# Fitting a nanobody to a clostridial DUF1871 protein

The starting design is a 125-residue nanobody that finds no well-defined position when modelled with its target, a DUF1871 family protein from Clostridium.

Target sequence: MINFAATKKVIDLWDPFGLIDFITPNEYDREIKRIVEKANKTNALTSEILANIIIDVFTKSFSGLFEKHEAECLEIARKVLESYK

Starting nanobody: QVQLVESGGGLVQAGGSLRLACIASGRTSSILAMAWFRQAPGKEREFVAAITWTGGLEYYGESVKGRFTISRDNAKNTVYLQMNRLKPEDTAVYFCAAGVRRLTPDGDWERELFWGQGTQVTVSS

The two are predicted to dock like this:
């Protein structure tokens, strides 16, 4: 299972829209909560499944603005899962 | 490396308007967002406005909401700040900032901020 704090560490460092240093360290907290909730309802969570959850959550929050970052999501998902080794 | 050059500052009477521009050059394809900050003498640098490079999501500091508008022209690598209904308390040096990130060889993202030299805005009563 994944948790909010470890997922936030990865997502905030990733910072796909470049907002963390300008606005607030909590900019992605809503998306992170949704990712954690969806991931924890998933049996046999893999990096590929988590990447798709990340894409879905960010696409819904940012509409088509996230499209350029979809290719990054598999590596981000791997980093999130590695935080529970 | 990103270089930022501000222009459009000056002296204006209260109630007036100014439009600032910030032109980015160098490795501009790495830019994710650009922002304006301001610093009055003896005060800490204050967030004014930011815009994401993709999609144009706009963010404003509470003291400027409704009076200032940030915009961008990606083809010119330029961000603008339209400042309306200016007040003496808007007097400051205005700095442009660009946020970039890069992927390190270790697979970690690193963030970096680049700053312009600033442009003076003075609002007289």
């Amino acid at each position: 299972m994944i948790n909010f704090a470890a997922t936030k560490k990865v997502i905030d460092l990733w910072d796909p829209f470049g907002l963390i240093d300008f606005i607030t360290p909590n900019e992605y907290d809503r998306e992170i909560k949704r990712i954690v909730e969806k991931a924890n309802k998933t049996n046999a969570l893999t990096s590929e499944i988590l990447a798709n959850i990340i894409i879905d959550v960010f696409t819904k929050s940012f509409s088509g603005l996230f499209e350029k970052h979809e290719a990054e999501c598999l590596e981000i998902a791997r980093k999130v899962l590695e935080s529970y080794k | 490396q990103v270089q930022l050059v501000e222009s459009g500052g000056g002296l204006v009477q209260a109630g007036g308007s100014l439009r600032l521009a910030c032109i980015a050059s160098g490795r501009t394809s790495s830019i994710l967002a650009m922002a304006w900050f301001r610093q009055a003498p003896g005060k800490e640098r204050e967030f004014v406005a930011a815009i994401t490079w993709t999609g144009g999501l706009e963010y404003y500091g509470e003291s400027v909401k409704g009076r200032f508008t940030i915009s961008r022209d990606n083809a010119k690598n330029t961000v603008y700040l339209q400042m309306n209904r200016l007040k003496p308390e808007d007097t400051a040096v205005y700095f442009c900032a660009a946020g970039v990130r890069r992927l390190t060889p270790d697979g970690d993202w690193e963030r970096e901020l680049f700053w312009g030299q600033g442009t003076q805005v003075t609002v007289s009563s």

All structures and binding effects here are computed, and none has been checked by experiment. Numbering runs sequentially along each chain, not by an antibody scheme. Each candidate makes substitutions in the parent sequence, the best nanobody so far.

## The three binding loops

The first candidate, A33S/T54I/W109L, changes one residue in each binding loop: CDR1, CDR2 and CDR3. Grafting it onto the parent sequence leaves the predicted grip about the same. Neither version settles clearly on the target, so contacts cannot be assigned, and the parent stays.

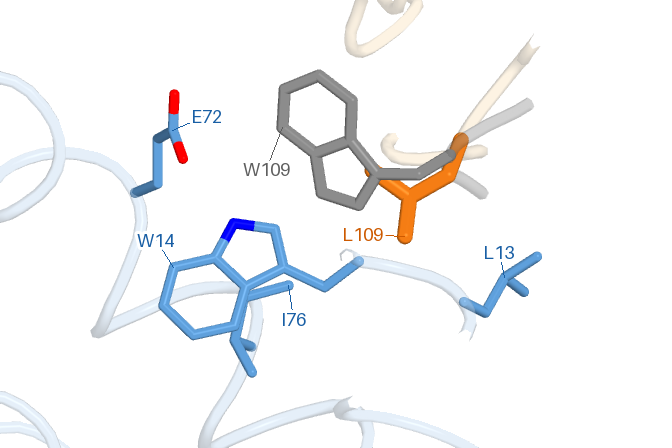
W109L is shown near target Leu13, Trp14, Glu72 and Ile76, with the old side chain gray, the new one orange and target residues blue. Dashes in these pictures mark polar contacts in a single prediction; some don't hold up in repeat predictions, and the text doesn't count them.

M34F/G55I/Y59F/D108F makes all three loops more hydrophobic. In this variant, predicted binding is weaker than in the parent. No dependable structure explains why.

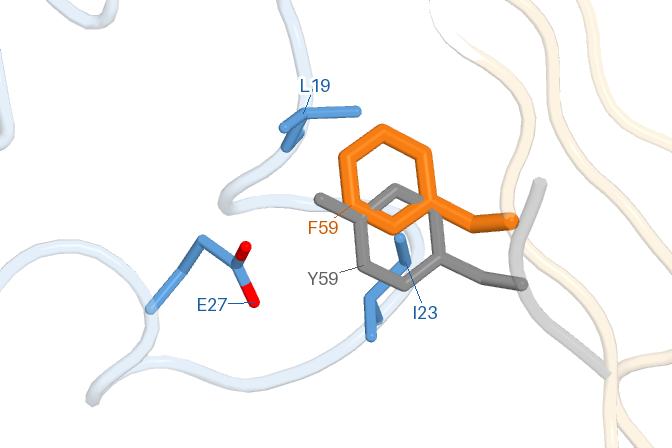
Y59F is shown with target Leu19, Ile23 and Glu27.

L32N/R101K/W109L/L113T alters CDR1 once and CDR3 three times. This candidate is expected to bind less tightly than the parent. Its placement is also unresolved, and it is dropped.

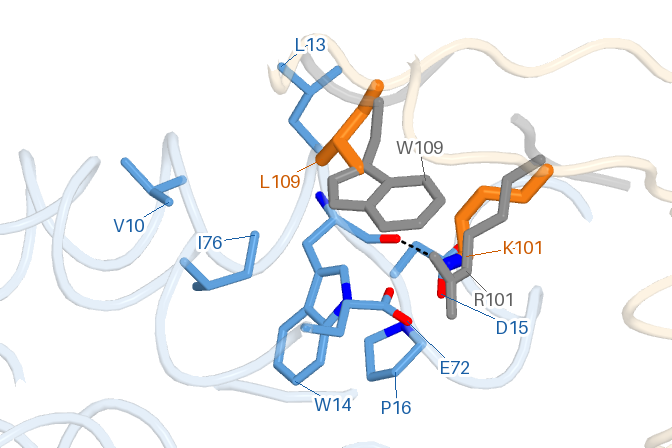
R101K and W109L appear with target residues including Trp14, Asp15 and Glu72.

A50D/T52Y/Y59R/D108R puts two charges and a new ring into CDR2 and reverses a charge in CDR3. These substitutions loosen the modelled grip, again without interpretable contacts. The starting design remains the parent.

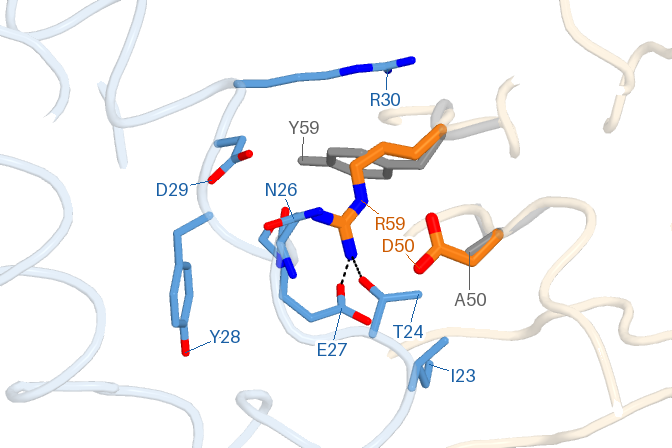
Y59R and A50D appear near target Ile23, Glu27 and Arg30, with the old binder laid onto the new pose.

T54D/L57R/G99S/L113T introduces charges in CDR2 and small hydroxyl-bearing residues in CDR3. Here predicted binding is stronger, and the candidate becomes the parent sequence.

A defined interface now emerges. Binder Asp54 forms a salt bridge with target Lys68, while binder Arg57 lies against target Phe62 and hydrogen-bonds to the backbone of neighbouring Ser61. Binder Ser99 bonds to the target's Gly18 backbone and joins binder Thr113 against target Phe22. These pairings may help fix the orientation, but no single substitution can be credited.

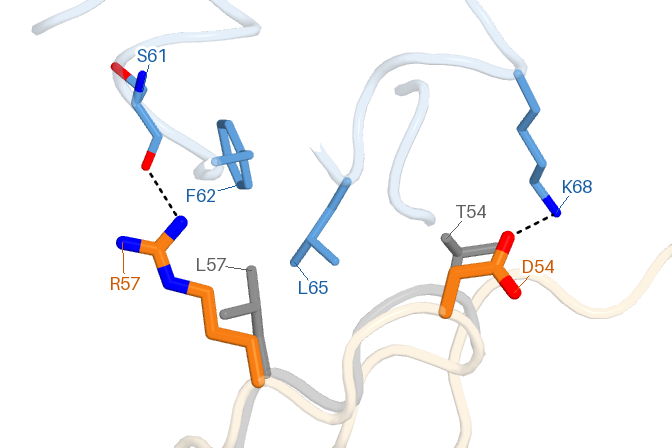
L57R and T54D are shown with target Ser61, Phe62, Leu65 and Lys68.

## Around the target's Phe22 loop

A33S/T52S/W109F changes binder Ala33, which touches target Phe22; binder Thr52, which touches target Leu19; and binder Trp109, which rests on target Trp14 and Glu72. The variant is expected to bind less tightly than the parent. Its position becomes uncertain, perhaps because the smaller residues at 52 and 109 give up packing surface.

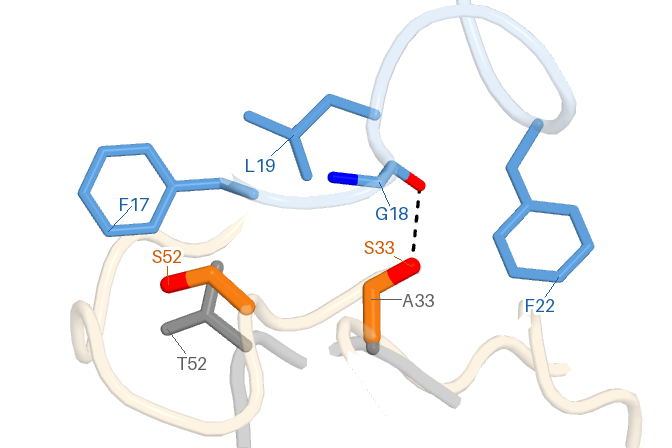
A33S and T52S appear with target Phe17, Gly18, Leu19 and Phe22.

A50L/T52L/G55S/R57K reworks CDR2. In the parent, Ala50 grazes target Phe22 and Ile23, Thr52 meets target Leu19, Gly55 brushes target Leu65, and Arg57 holds target Ser61 and Phe62. Introducing the set greatly loosens the predicted grip. No clear pose remains to show which change is responsible.

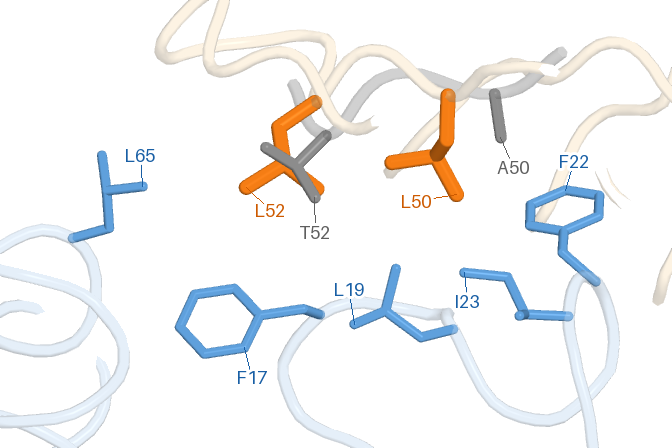
T52L and A50L are shown with target Phe17, Leu19, Phe22, Ile23 and Leu65.

R57K/A97R/T113V replaces that same arginine along with binder Ala97 and Thr113, both against target Phe22. In this variant, computed binding is much weaker. The placement is unreliable, though a long, charged arginine plausibly fits poorly where alanine meets an aromatic ring.

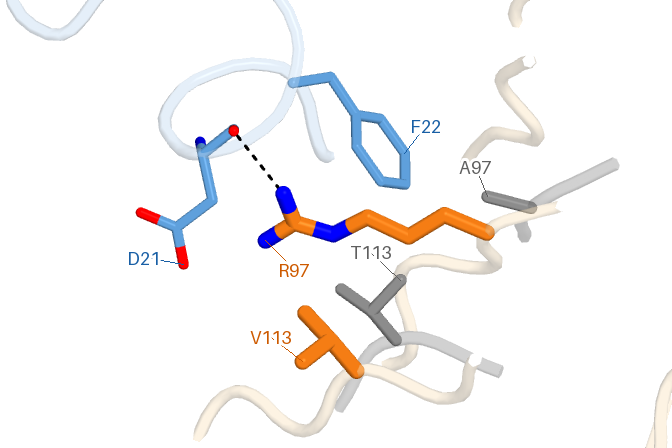
A97R and T113V appear beside target Asp21 and Phe22.

L32I/Y59F is chemically conservative. Binder Leu32 lies on target Phe17 and Gly18, and binder Tyr59 on target Leu19 and Ile23. The pair is expected to weaken binding. With the pose no longer defined, contacts offer no explanation, and the parent is kept.

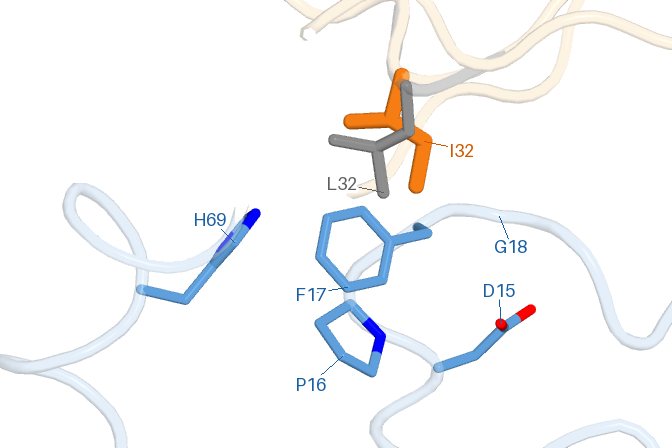
L32I is shown with target Asp15 through Gly18 and His69.

L32M/Y59F/S99A revisits both positions and removes the hydroxyl of binder Ser99, which bonds to target Gly18. Grafting it onto the parent leaves the predicted grip roughly unchanged, and it is not adopted.

Binder Phe59 and Ala99 keep their predecessors' packing, while Met32 only skims the target. The hydrogen bonds from binder positions 57 and 99 disappear, and binder Arg101 gains contact with target Pro16. Those bonds therefore seem dispensable in this setting.

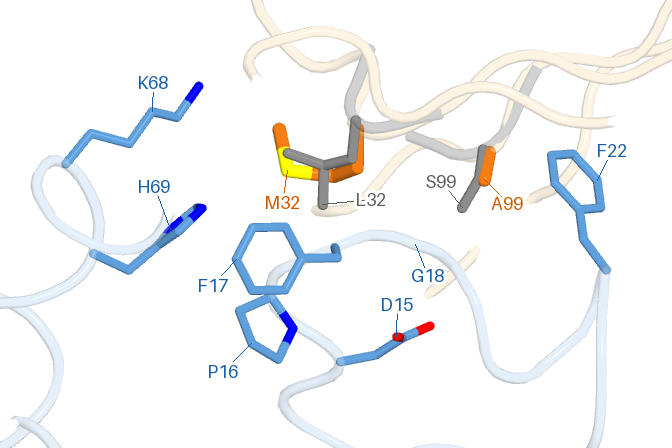
L32M and S99A appear with target residues including Pro16, Phe17, Gly18 and Phe22.

## The flanks at target Asp15 and Phe62

Y59S/A98I/S99A/R111T again changes binder Tyr59 and Ser99, plus Ala98, which just reaches target Phe22. It also removes binder Arg111, which forms salt bridges with target Asp15 and Asp21 and bonds to the target's Asp12 backbone. Predicted binding is weaker than in the parent. No firm pose results; losing the charge pairing and the aromatic ring could both contribute.

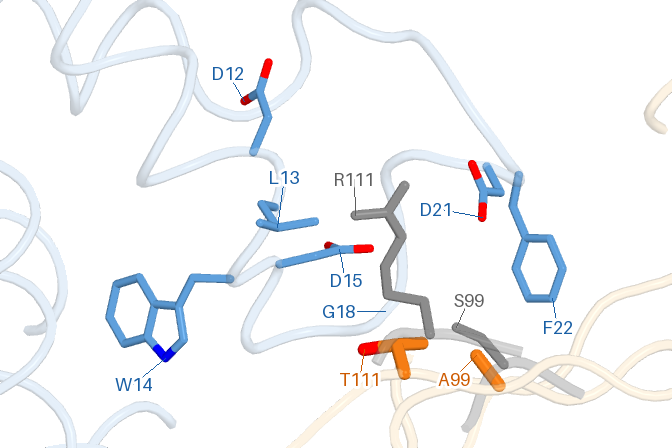
R111T and S99A appear near target Asp12, Asp15, Gly18 and Asp21, with the variant laid onto the parent's pose.

L32W/G55R/R57T/Y59P replaces binder residues facing target Phe17, Leu65, Phe62 and Ile23, respectively. This candidate is expected to bind far less tightly. It cannot be placed reliably, but added bulk may crowd the interface, and proline may distort the binder's backbone.

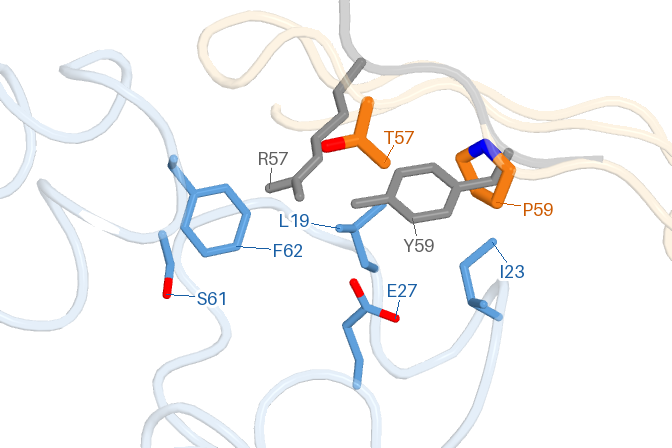
R57T and Y59P appear near target Leu19, Ile23, Ser61 and Phe62, with the variant laid onto the parent's pose.

A33S/R57L adds a hydroxyl to binder Ala33, beside target Phe22, and restores leucine where binder Arg57 contacts target Ser61 and Phe62. The pair improves the predicted grip and is carried forward.

Binder Ser33 now hydrogen-bonds to the target's Gly18 backbone, while binder Ser99 loses its bond there. Binder Leu57 nestles against target Phe62 and Leu65, a nonpolar patch that plausibly suits it. A33S appeared earlier in candidates with no predicted gain, so its own contribution is uncertain.

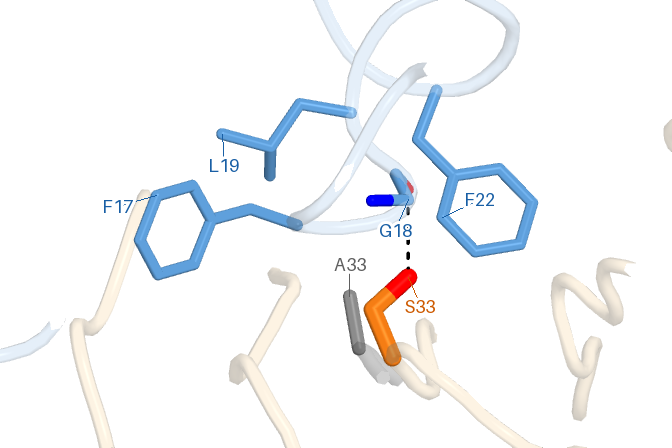
A33S is shown with target Phe17, Gly18, Leu19 and Phe22.

## Along the target from Asp15 to Ile23

Y59A/T113M removes the binder ring covering target Leu19 and Ile23 and lengthens the binder side chain against target Phe22. In this variant, modelled binding is much weaker than in the new parent. The pose is lost, possibly because alanine leaves that hydrophobic surface uncovered, although methionine may also interfere.

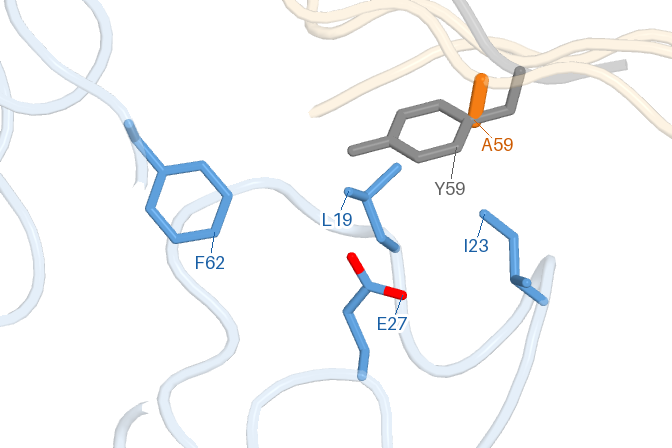
Y59A appears with target Leu19, Ile23, Glu27 and Phe62.

L32N/A50L/T113V changes binder Leu32, on target Phe17 and Gly18; binder Ala50, scarcely reaching target Ile23; and binder Thr113, on target Phe22. The candidate is expected to bind far more tightly, and it becomes the parent sequence.

Binder Asn32 hydrogen-bonds to the target's Asp15 backbone. Binder Leu50 fits against target Leu19, Phe22 and Ile23, and binder Val113 meets target Asp21 and Phe22. Elsewhere in the binder, Leu57 reaches target Phe17, and Arg101 and the Asp106 backbone gain hydrogen bonds to target His69 and Lys79, respectively, while Ser33, Ser99 and Arg101 give up some packing.

Fuller hydrophobic packing and new hydrogen bonds probably account for the gain. Yet each of these three new residues also occurs in an earlier, poorer candidate, so a losing combination does not rule out its members.

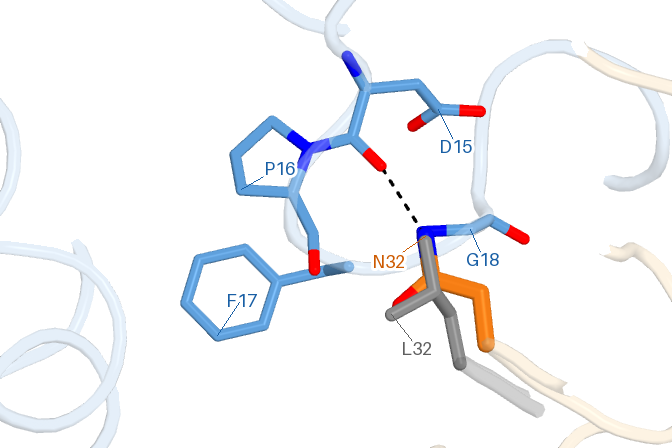
L32N is shown with target Asp15, Pro16, Phe17 and Gly18.

N32K/L57M/S99M replaces binder Asn32, bonded to target Asp15; binder Leu57, among target Phe17, Phe62 and Leu65; and binder Ser99, on target Phe22. Grafting it onto the parent sharply loosens the predicted grip, and it is discarded.

Both methionines keep the earlier packing partners, but binder Lys32 loses the backbone bond and only grazes the target loop. Binder Arg101 and Arg111 gain interactions with target Asp15, while binder Thr52, Asp54 and Arg101 lose theirs with target Phe17, Lys68 and His69, respectively. Losing the asparagine's bond may matter, though the methionines could also drive this rearrangement.

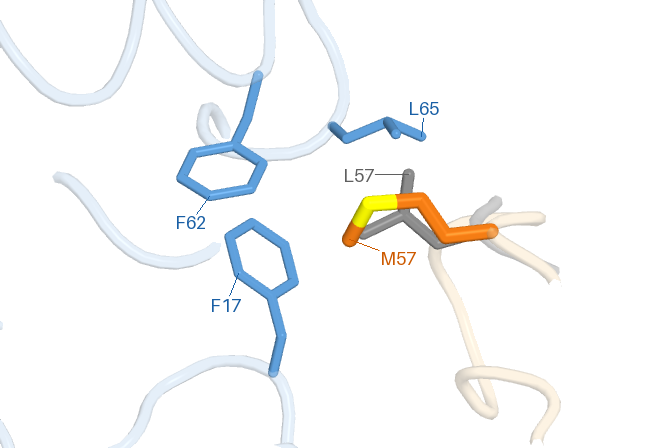
L57M appears with target Phe17, Phe62 and Leu65.

## The whole interface

The best design carries L32N/A33S/A50L/T54D/G99S/L113V relative to the start. It is predicted to bind far better, with moderate confidence in the modelled interface.

Final nanobody: QVQLVESGGGLVQAGGSLRLACIASGRTSSINSMAWFRQAPGKEREFVALITWDGGLEYYGESVKGRFTISRDNAKNTVYLQMNRLKPEDTAVYFCAASVRRLTPDGDWEREVFWGQGTQVTVSS

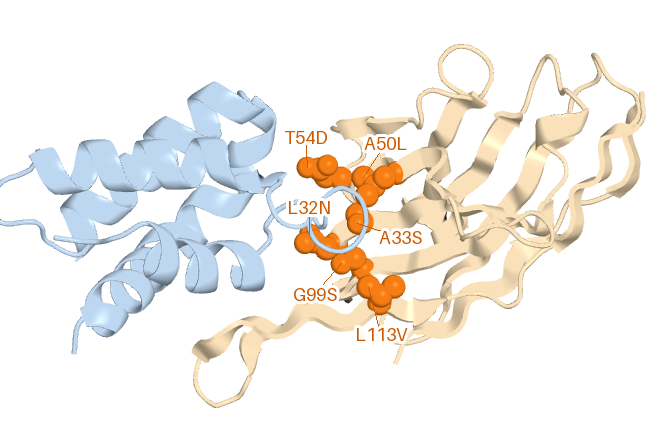
The final complex shows the target in pale blue and the binder in pale orange, with side chains that differ from the start as orange spheres.

The predictions favor a largely nonpolar cradle for target Leu19, Phe22 and Ile23. The binder builds it from aliphatic Leu50 and Val113, an aromatic ring at 59, framework Phe37 and Phe47, and small residues at 35, 97 and 99. Nearby, binder Leu57 covers target Phe17, Phe62 and Leu65, while the binder's short, polar Asn32 and Ser33 bond to the target loop's backbone.

Around this core, the models favor complementary charges: binder Arg101 with target Glu72, binder Arg111 with target Asp21, binder Asp108 with target Lys79, and binder Asp54 beside target Lys68. Binder Trp109 supplies a broad ring against target Trp14.

The predictions disfavor combinations that remove the binder's ring at 59 or arginine at 111, put arginine at 97, or place lysine or tryptophan at 32. Because every candidate changes several residues, these preferences are inferences about combinations, and each may depend on its neighbours.